Researcher: The target is an HTH arsR-type domain-containing protein from Candidatus Wildermuthbacteria.

Target sequence: MLAQKELVRIQKSFRGDKDRLPLVFAALGDPTRLKIFRLLSEKKDLCVTDVAKVCGMSVAAASHQLRLLEFVELAHRERMGKMICYELRKDDPLVKKVMSIIQ

Starting nanobody, numbered sequentially along the chain: QVQLQESGGGLVQAGGSLRLSCAASAALSSIYRIGWYRQAPGKERAAAAAAYTDGSTRAADSVKGRFTISRDNAKNTVYLQMNSLKPEDTAVYYCAARLPGRTYKKYWGQGTQVTVSS

A model of the two together, with the target as the first chain:
């Protein structure tokens, strides 16, 4: 059993709670969102309607799932011509690490 | 932290061609995504074509087959070759770059006018 003085030192040095990982894991803990994340990791020209068709869901449902990925900063939306499209934020080191874990 | 300078805009007849240039103040290899956006009068700005560090490209459906984006790493310059131009391609064209990092940020050029007359 560690001495009380050492436990206090550990407590003071323990890294804090300000971390994106809980939100990222919560977002990707859903089977449907994980499938969409994988799809975006493999393709670059996917708009909301493409995701809906590939994943077998309504456009409204696909849009909702993609907005959740944007909310946790895994994806970025952009207007491409007349459509709203999403891509992973591959410029973010955390997103790159998550991509390497998810196969 | 990157400056972008567009050139090559102007007035052209429908069916004609133009080549836009975008000179970057940083090496293109250090830029995750660089490309061209356009804004027609009364419309929202939208991406037309983009190039990524890995060599891949994207283009809006309305310009696929007509617009080609290319890179010259030695000159730190990205080109947009615009062929078979239509009056609906009339817009201000902006070069934009996105650098790696957690914070999403785009750096914009000043824009160049392209006018396609019928």
């Amino acid at each position: 059993m560690l001495a009380q003085k050492e436990l206090v030192r550990i407590q003071k040095s323990f890294r804090g709670d300000k971390d994106r990982l809980p939100l990222v894991f919560a977002a990707l803990g859903d089977p449907t969102r994980l499938k969409i994340f994988r799809l975006l990791s493999e393709k670059k020209d996917l708009c909301v309607t493409d995701v809906a068709k590939v994943c077998g869901m309504s456009v409204a449902a696909a849009s909702h799932q993609l907005r959740l990925l944007e909310f946790v900063e895994l994806a970025h939306r952009e207007r491409m011509g007349k459509m709203i499209c999403y891509e992973l934020r591959k410029d973010d080191p955390l997103v790159k690490k998550v991509m390497s874990i998810i196969q | 932290q990157v400056q972008l300078q567009e050139s090559g805009g102007g007035l052209v007849q429908a069916g004609g061609s133009l080549r836009l240039s975008c000179a970057a103040s940083a090496a293109l290899s250090s830029i995750y995504r660089i490309g061209w956006y356009r804004q027609a009068p009364g419309k929202e700005r939208a991406a037309a074509a983009a190039a990524y560090t890995d060599g891949s490209t994207r283009a809006a459906d309305s310009v696929k087959g007509r617009f080609t984006i290319s890179r010259d790493n030695a000159k730190n310059t990205v080109y947009l070759q615009m062929n078979s131009l239509k009056p609906e391609d009339t817009a201000v064209y902006y070069c934009a770059a996105r650098l790696p990092g957690r914070t999403y940020k785009k750096y914009w050029g000043q824009g160049t006018q392209v006018t396609v007359s019928s």

Modeller: All structures and outcomes here are computed predictions, with no binding measured.

Researcher: What does Arg58Gln do? In the binder's CDR2, Arg58 forms salt bridges with target Asp45 and Glu87, hydrogen-bonds to the Lys44 backbone and lies against Met80.

Modeller: The mutant is a far poorer predicted binder than its parent, the starting design. It has no reliable placement on the target. Glutamine is shorter and neutral, so losing the salt bridges is the likely cause.

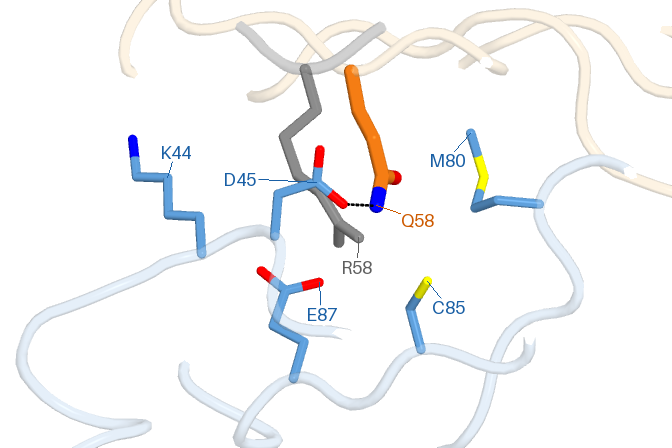
Arg58Gln, with the old side chain in gray, the new in orange, and target residues including Lys44, Asp45, Met80 and Glu87 in blue. Throughout, dashed lines are the polar contacts of just the one model drawn; only those that persist from model to model count as bonds in the text.

Researcher: And Thr103Asn, in CDR3? The threonine only grazes target Arg89.

Modeller: Predicted binding is essentially unchanged, so the parent stays. The asparagine finds no lasting partner, though binder Ala47 now rests against target Glu78. Neither side chain seems to contribute much in this setting.

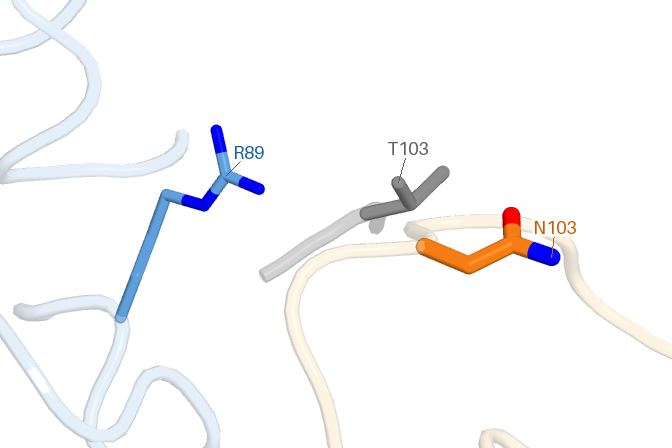
Thr103Asn beside target Arg89.

Researcher: What about Arg58Asp, replacing the arginine that pairs with target Asp45 and Glu87?

Modeller: It is far inferior by the score and is dropped. No dependable pose emerges, but aspartate would face those acids with a like charge. Since neutral glutamine also fails, losing arginine may be damaging enough without repulsion.

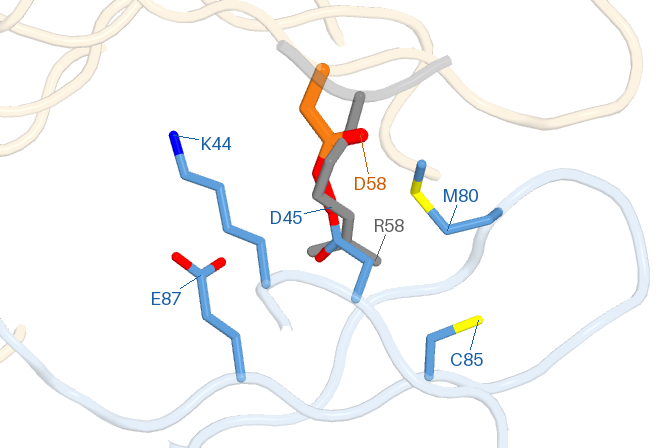
Arg58Asp with target Lys44, Asp45, Met80 and Glu87.

Researcher: Pro100 in CDR3 hardly reaches target Asp91. How does Pro100Arg fare?

Modeller: It is about level with the parent and is not kept. The arginine makes no stable contact. Binder Tyr32 moves from target Lys90 and Asp91 to Glu87, which loses its hydrogen bond to binder Tyr52, and the binder's Thr103 backbone bonds to Asp91. These shifts may cancel out.

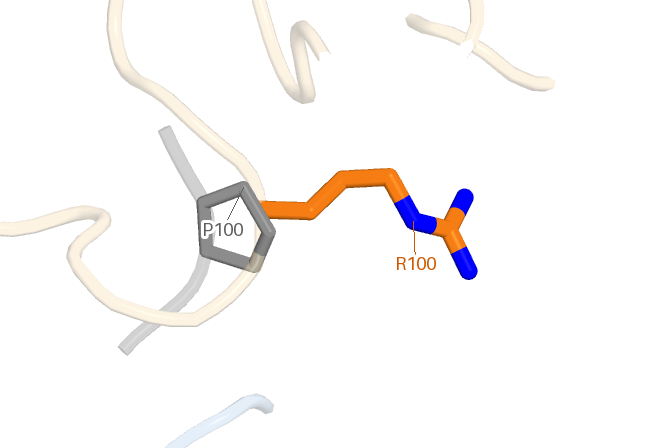
Pro100Arg, with the old binder laid onto the new pose and no target residue near enough to draw.

Researcher: Asp54 in CDR2 makes a salt bridge with target Lys44. What happens with Asp54Asn?

Modeller: This mutant is predicted to bind much more weakly, so Asp54 stays. The complex cannot be modelled with confidence. Asparagine is nearly the same size as aspartate, which suggests that the negative charge is what matters opposite the lysine.

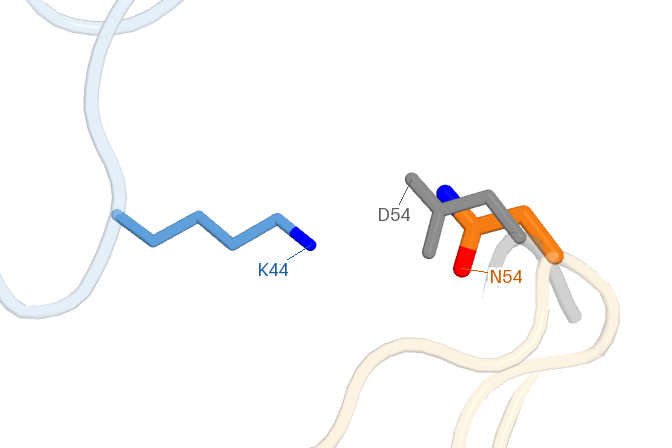
Asp54Asn beside target Lys44.

Researcher: Arg102 in CDR3 lies against target Arg20, another positive residue, and has a backbone hydrogen bond to target Arg89. What does Arg102Asp give?

Modeller: The score hardly moves, and the parent stands. Asp102 makes a backbone hydrogen bond to target Asp91, but also brings its charge near that acid. It plausibly trades one repulsion for another.

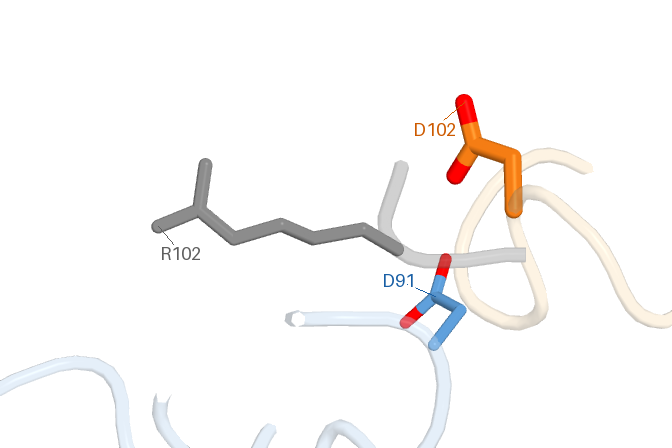
Arg102Asp near target Asp91, with the old binder laid onto the new pose.

Researcher: And Arg102Asn, changing that same neighbour of target Arg20?

Modeller: It is a better predicted binder and becomes the parent. The backbones of binder Asn102 and Thr103 bond to target Asp91, and binder Tyr32 moves to target Glu87. Similar shifts occur with aspartate, so the advantage probably comes from a neutral side chain, which neither Arg20 nor Asp91 repels.

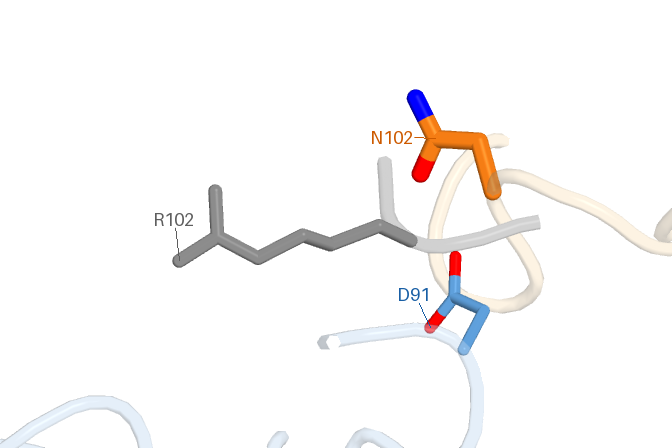
Arg102Asn near target Asp91, with the old binder laid onto the new pose.

Researcher: In this parent, Thr103 rests on target Asp91 and hydrogen-bonds to it through backbone and side chain. What does Thr103Asn do here?

Modeller: The mutant is superior by the score and is carried forward. Asn103 makes backbone hydrogen bonds to target His76 and Asp91, bonds to the backbones of Leu88 and Lys90, and nestles against Arg89 and Lys90. An amide both donates and accepts hydrogen bonds, which suits exposed backbone. The same change is neutral alongside binder Arg102, so Asn102 seems to position the loop for it.

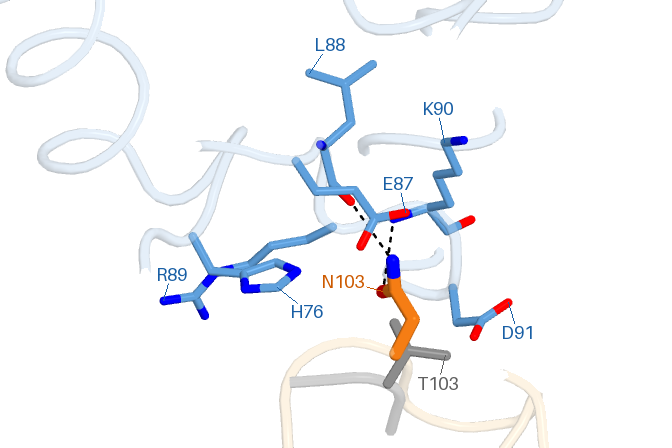
Thr103Asn among target His76, Leu88, Arg89, Lys90 and Asp91.

Researcher: How about Asn103Lys, replacing the amide that bonds to the backbone of target Leu88 and Lys90?

Modeller: Predicted binding is far weaker, and the parent is retained. There is no trustworthy pose to inspect. Lysine is longer and its side chain cannot accept a hydrogen bond, so it probably cannot reproduce the amide's fit.

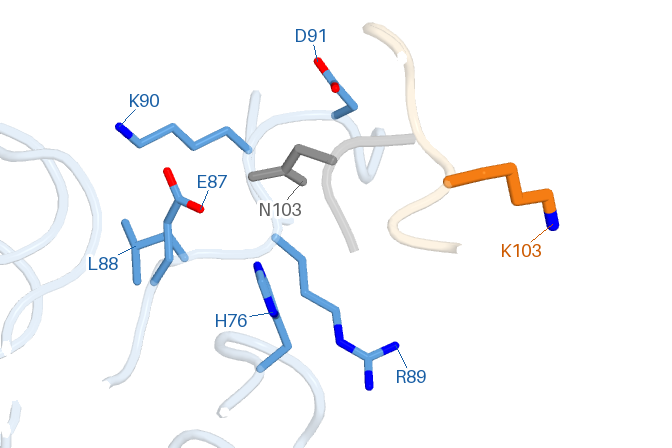
Asn103Lys laid onto the parent's pose, with target His76 and Glu87 through Asp91.

Researcher: Arg98 in CDR3 forms salt bridges with target Glu78 and Glu87. What follows from Arg98Ile?

Modeller: The result is a poorer predicted binder, which is set aside. Isoleucine has no persistent target contact, and a nonpolar side chain cannot pair with these strand glutamates. Binder Arg33 picks up a salt bridge to Glu87, perhaps cushioning the loss.

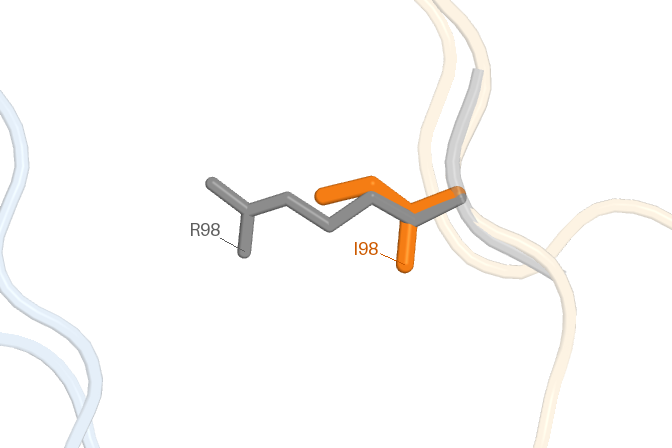
Arg98Ile, with the old binder laid onto the new pose and no target residue within drawing range.

Researcher: What about Gly101Glu? This CDR3 glycine just brushes target Asp91.

Modeller: By the score it is inferior, so glycine stays. Glutamate also makes little contact, while binder Asn102 and Asn103 lose their backbone bonds to Asp91. The loop may need glycine's flexibility, or the added acid may be unwelcome near Asp91.

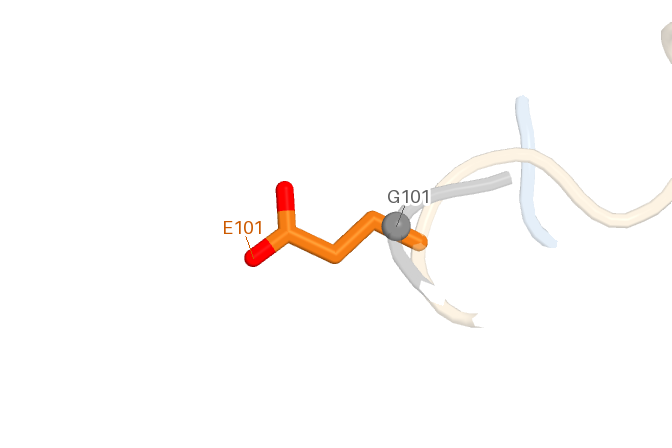
Gly101Glu, with the old binder laid onto the new pose and no target residue close enough to show.

Researcher: And Asn103Tyr, where the asparagine sits against target Arg89 and Lys90?

Modeller: That is a much poorer predicted binder and is not adopted. Its placement is uncertain. The aromatic ring is probably unable to mimic the amide's bonds to the target backbone, and may also crowd the site.

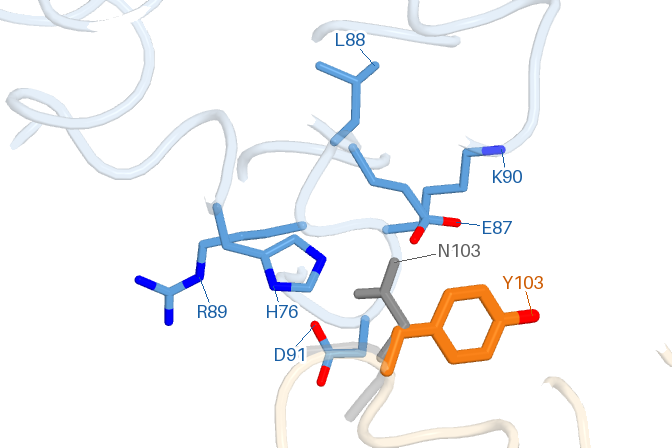
Asn103Tyr with target His76 and Glu87 through Asp91.

Researcher: What if Asn103Ser and Tyr104Gly come together? In CDR3, Asn103 holds the target backbone at Leu88 and Lys90, while Tyr104 leans on target His76 and Arg89.

Modeller: The double mutant is far inferior by the score, leaving the parent in place. No convincing complex is predicted. Both the amide and the ring are gone, and this mutant alone cannot apportion the loss.

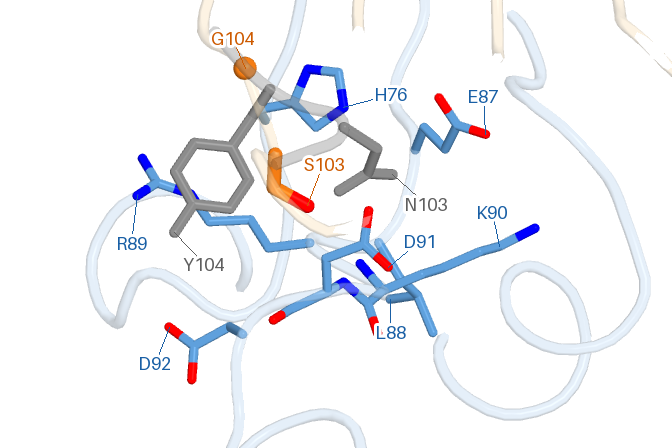
Asn103Ser and Tyr104Gly laid onto the parent's pose, with target His76 and Glu87 through Asp92.

Researcher: Then what does Asn103Ser do alone, at that same stretch of target backbone?

Modeller: It too is predicted to bind far more weakly and is discarded. Serine only skims target Asp91, and binder Asn102 loses its backbone bond there. With small, long and aromatic replacements all failing, the site appears to need asparagine's particular reach and bonding pattern.

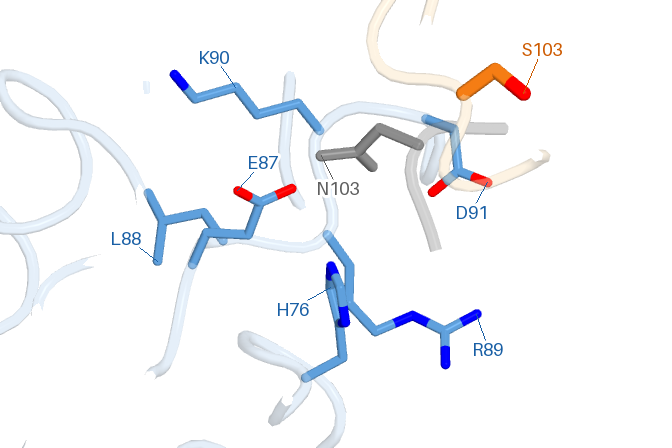
Asn103Ser with target His76 and Glu87 through Asp91.

Researcher: And Tyr104Thr, replacing the ring that lies on target His76 and Arg89?

Modeller: This is a poorer predicted binder, so tyrosine remains. Threonine still touches both residues and adds a hydrogen bond to target Asp91. However, backbone bonds from binder Asn102 to Asp91 and binder Asn103 to His76 disappear. The ring may help keep its neighbours aligned.

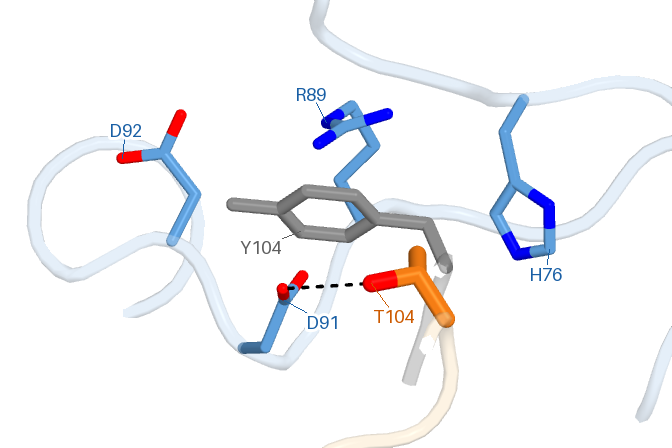
Tyr104Thr with target His76, Arg89, Asp91 and Asp92.

Researcher: How does Pro100Arg fare in the parent carrying Asn102 and Asn103? The proline still scarcely meets target Asp91.

Modeller: Here the mutant is predicted to bind more tightly, and it becomes the parent. Arg100 itself hardly contacts Asp91, but binder Arg98 gains packing and a hydrogen bond with target His76, and binder Asn103 bonds to the Asp91 backbone. The benefit looks indirect, perhaps because removing proline's constraint lets this version of the loop settle.

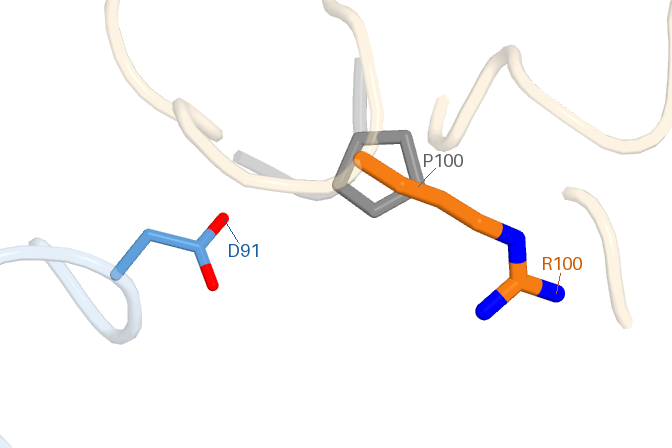
Pro100Arg near target Asp91.

Researcher: What about Thr53Asn with Ser56Gln, in CDR2? Thr53 has no regular partner, and Ser56 only grazes target Lys44.

Modeller: The pair is superior by the score and is kept. Both new residues merely brush Lys44, while binder Arg58 regains packing on target Met80 that is lost with Pro100Arg. These contacts do not clearly explain the gain, and neither change can be credited alone.

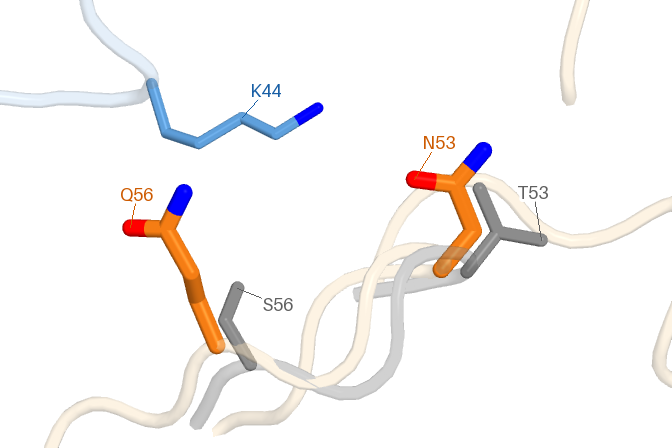
Thr53Asn and Ser56Gln near target Lys44.

Researcher: Which design is best overall?

Modeller: The one carrying Thr53Asn, Ser56Gln, Pro100Arg, Arg102Asn and Thr103Asn. It is a far better predicted binder than the start, with a confidently modelled interface.

Final sequence: QVQLQESGGGLVQAGGSLRLSCAASAALSSIYRIGWYRQAPGKERAAAAAAYNDGQTRAADSVKGRFTISRDNAKNTVYLQMNSLKPEDTAVYYCAARLRGNNYKKYWGQGTQVTVSS

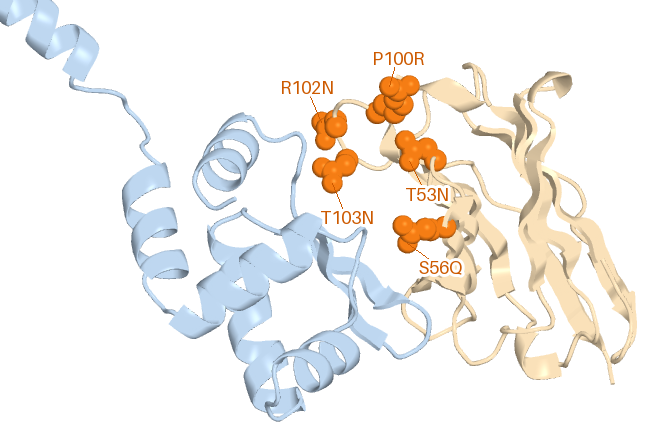
The final complex, with the target in pale blue, the binder in pale orange and side chains that differ from the start as orange spheres.

Researcher: What does this target want from a binder?

Modeller: The predictions favor matched charges: binder Arg58 against target Asp45, binder Asp54 against target Lys44, and binder Arg98 against target Glu78 and Glu87. The binder's Arg33, Tyr37, Glu44, Ala46 and Ala47 also engage target Glu78 through Gly81, and its Tyr32 and Tyr52 lie on target Lys44, though no mutant tests these positions.

In CDR3, they favor glycine at 101, neutral asparagine at 102, asparagine at 103 to bond with the target backbone, and tyrosine at 104 over target His76 and Arg89. Context matters, since Asn103 and Arg100 help only after nearby changes. The things to avoid are removing the charges at binder positions 54, 58 or 98, putting glutamate at 101 or a charge at 102, shrinking Tyr104, and replacing Asn103 once it is seated against the target.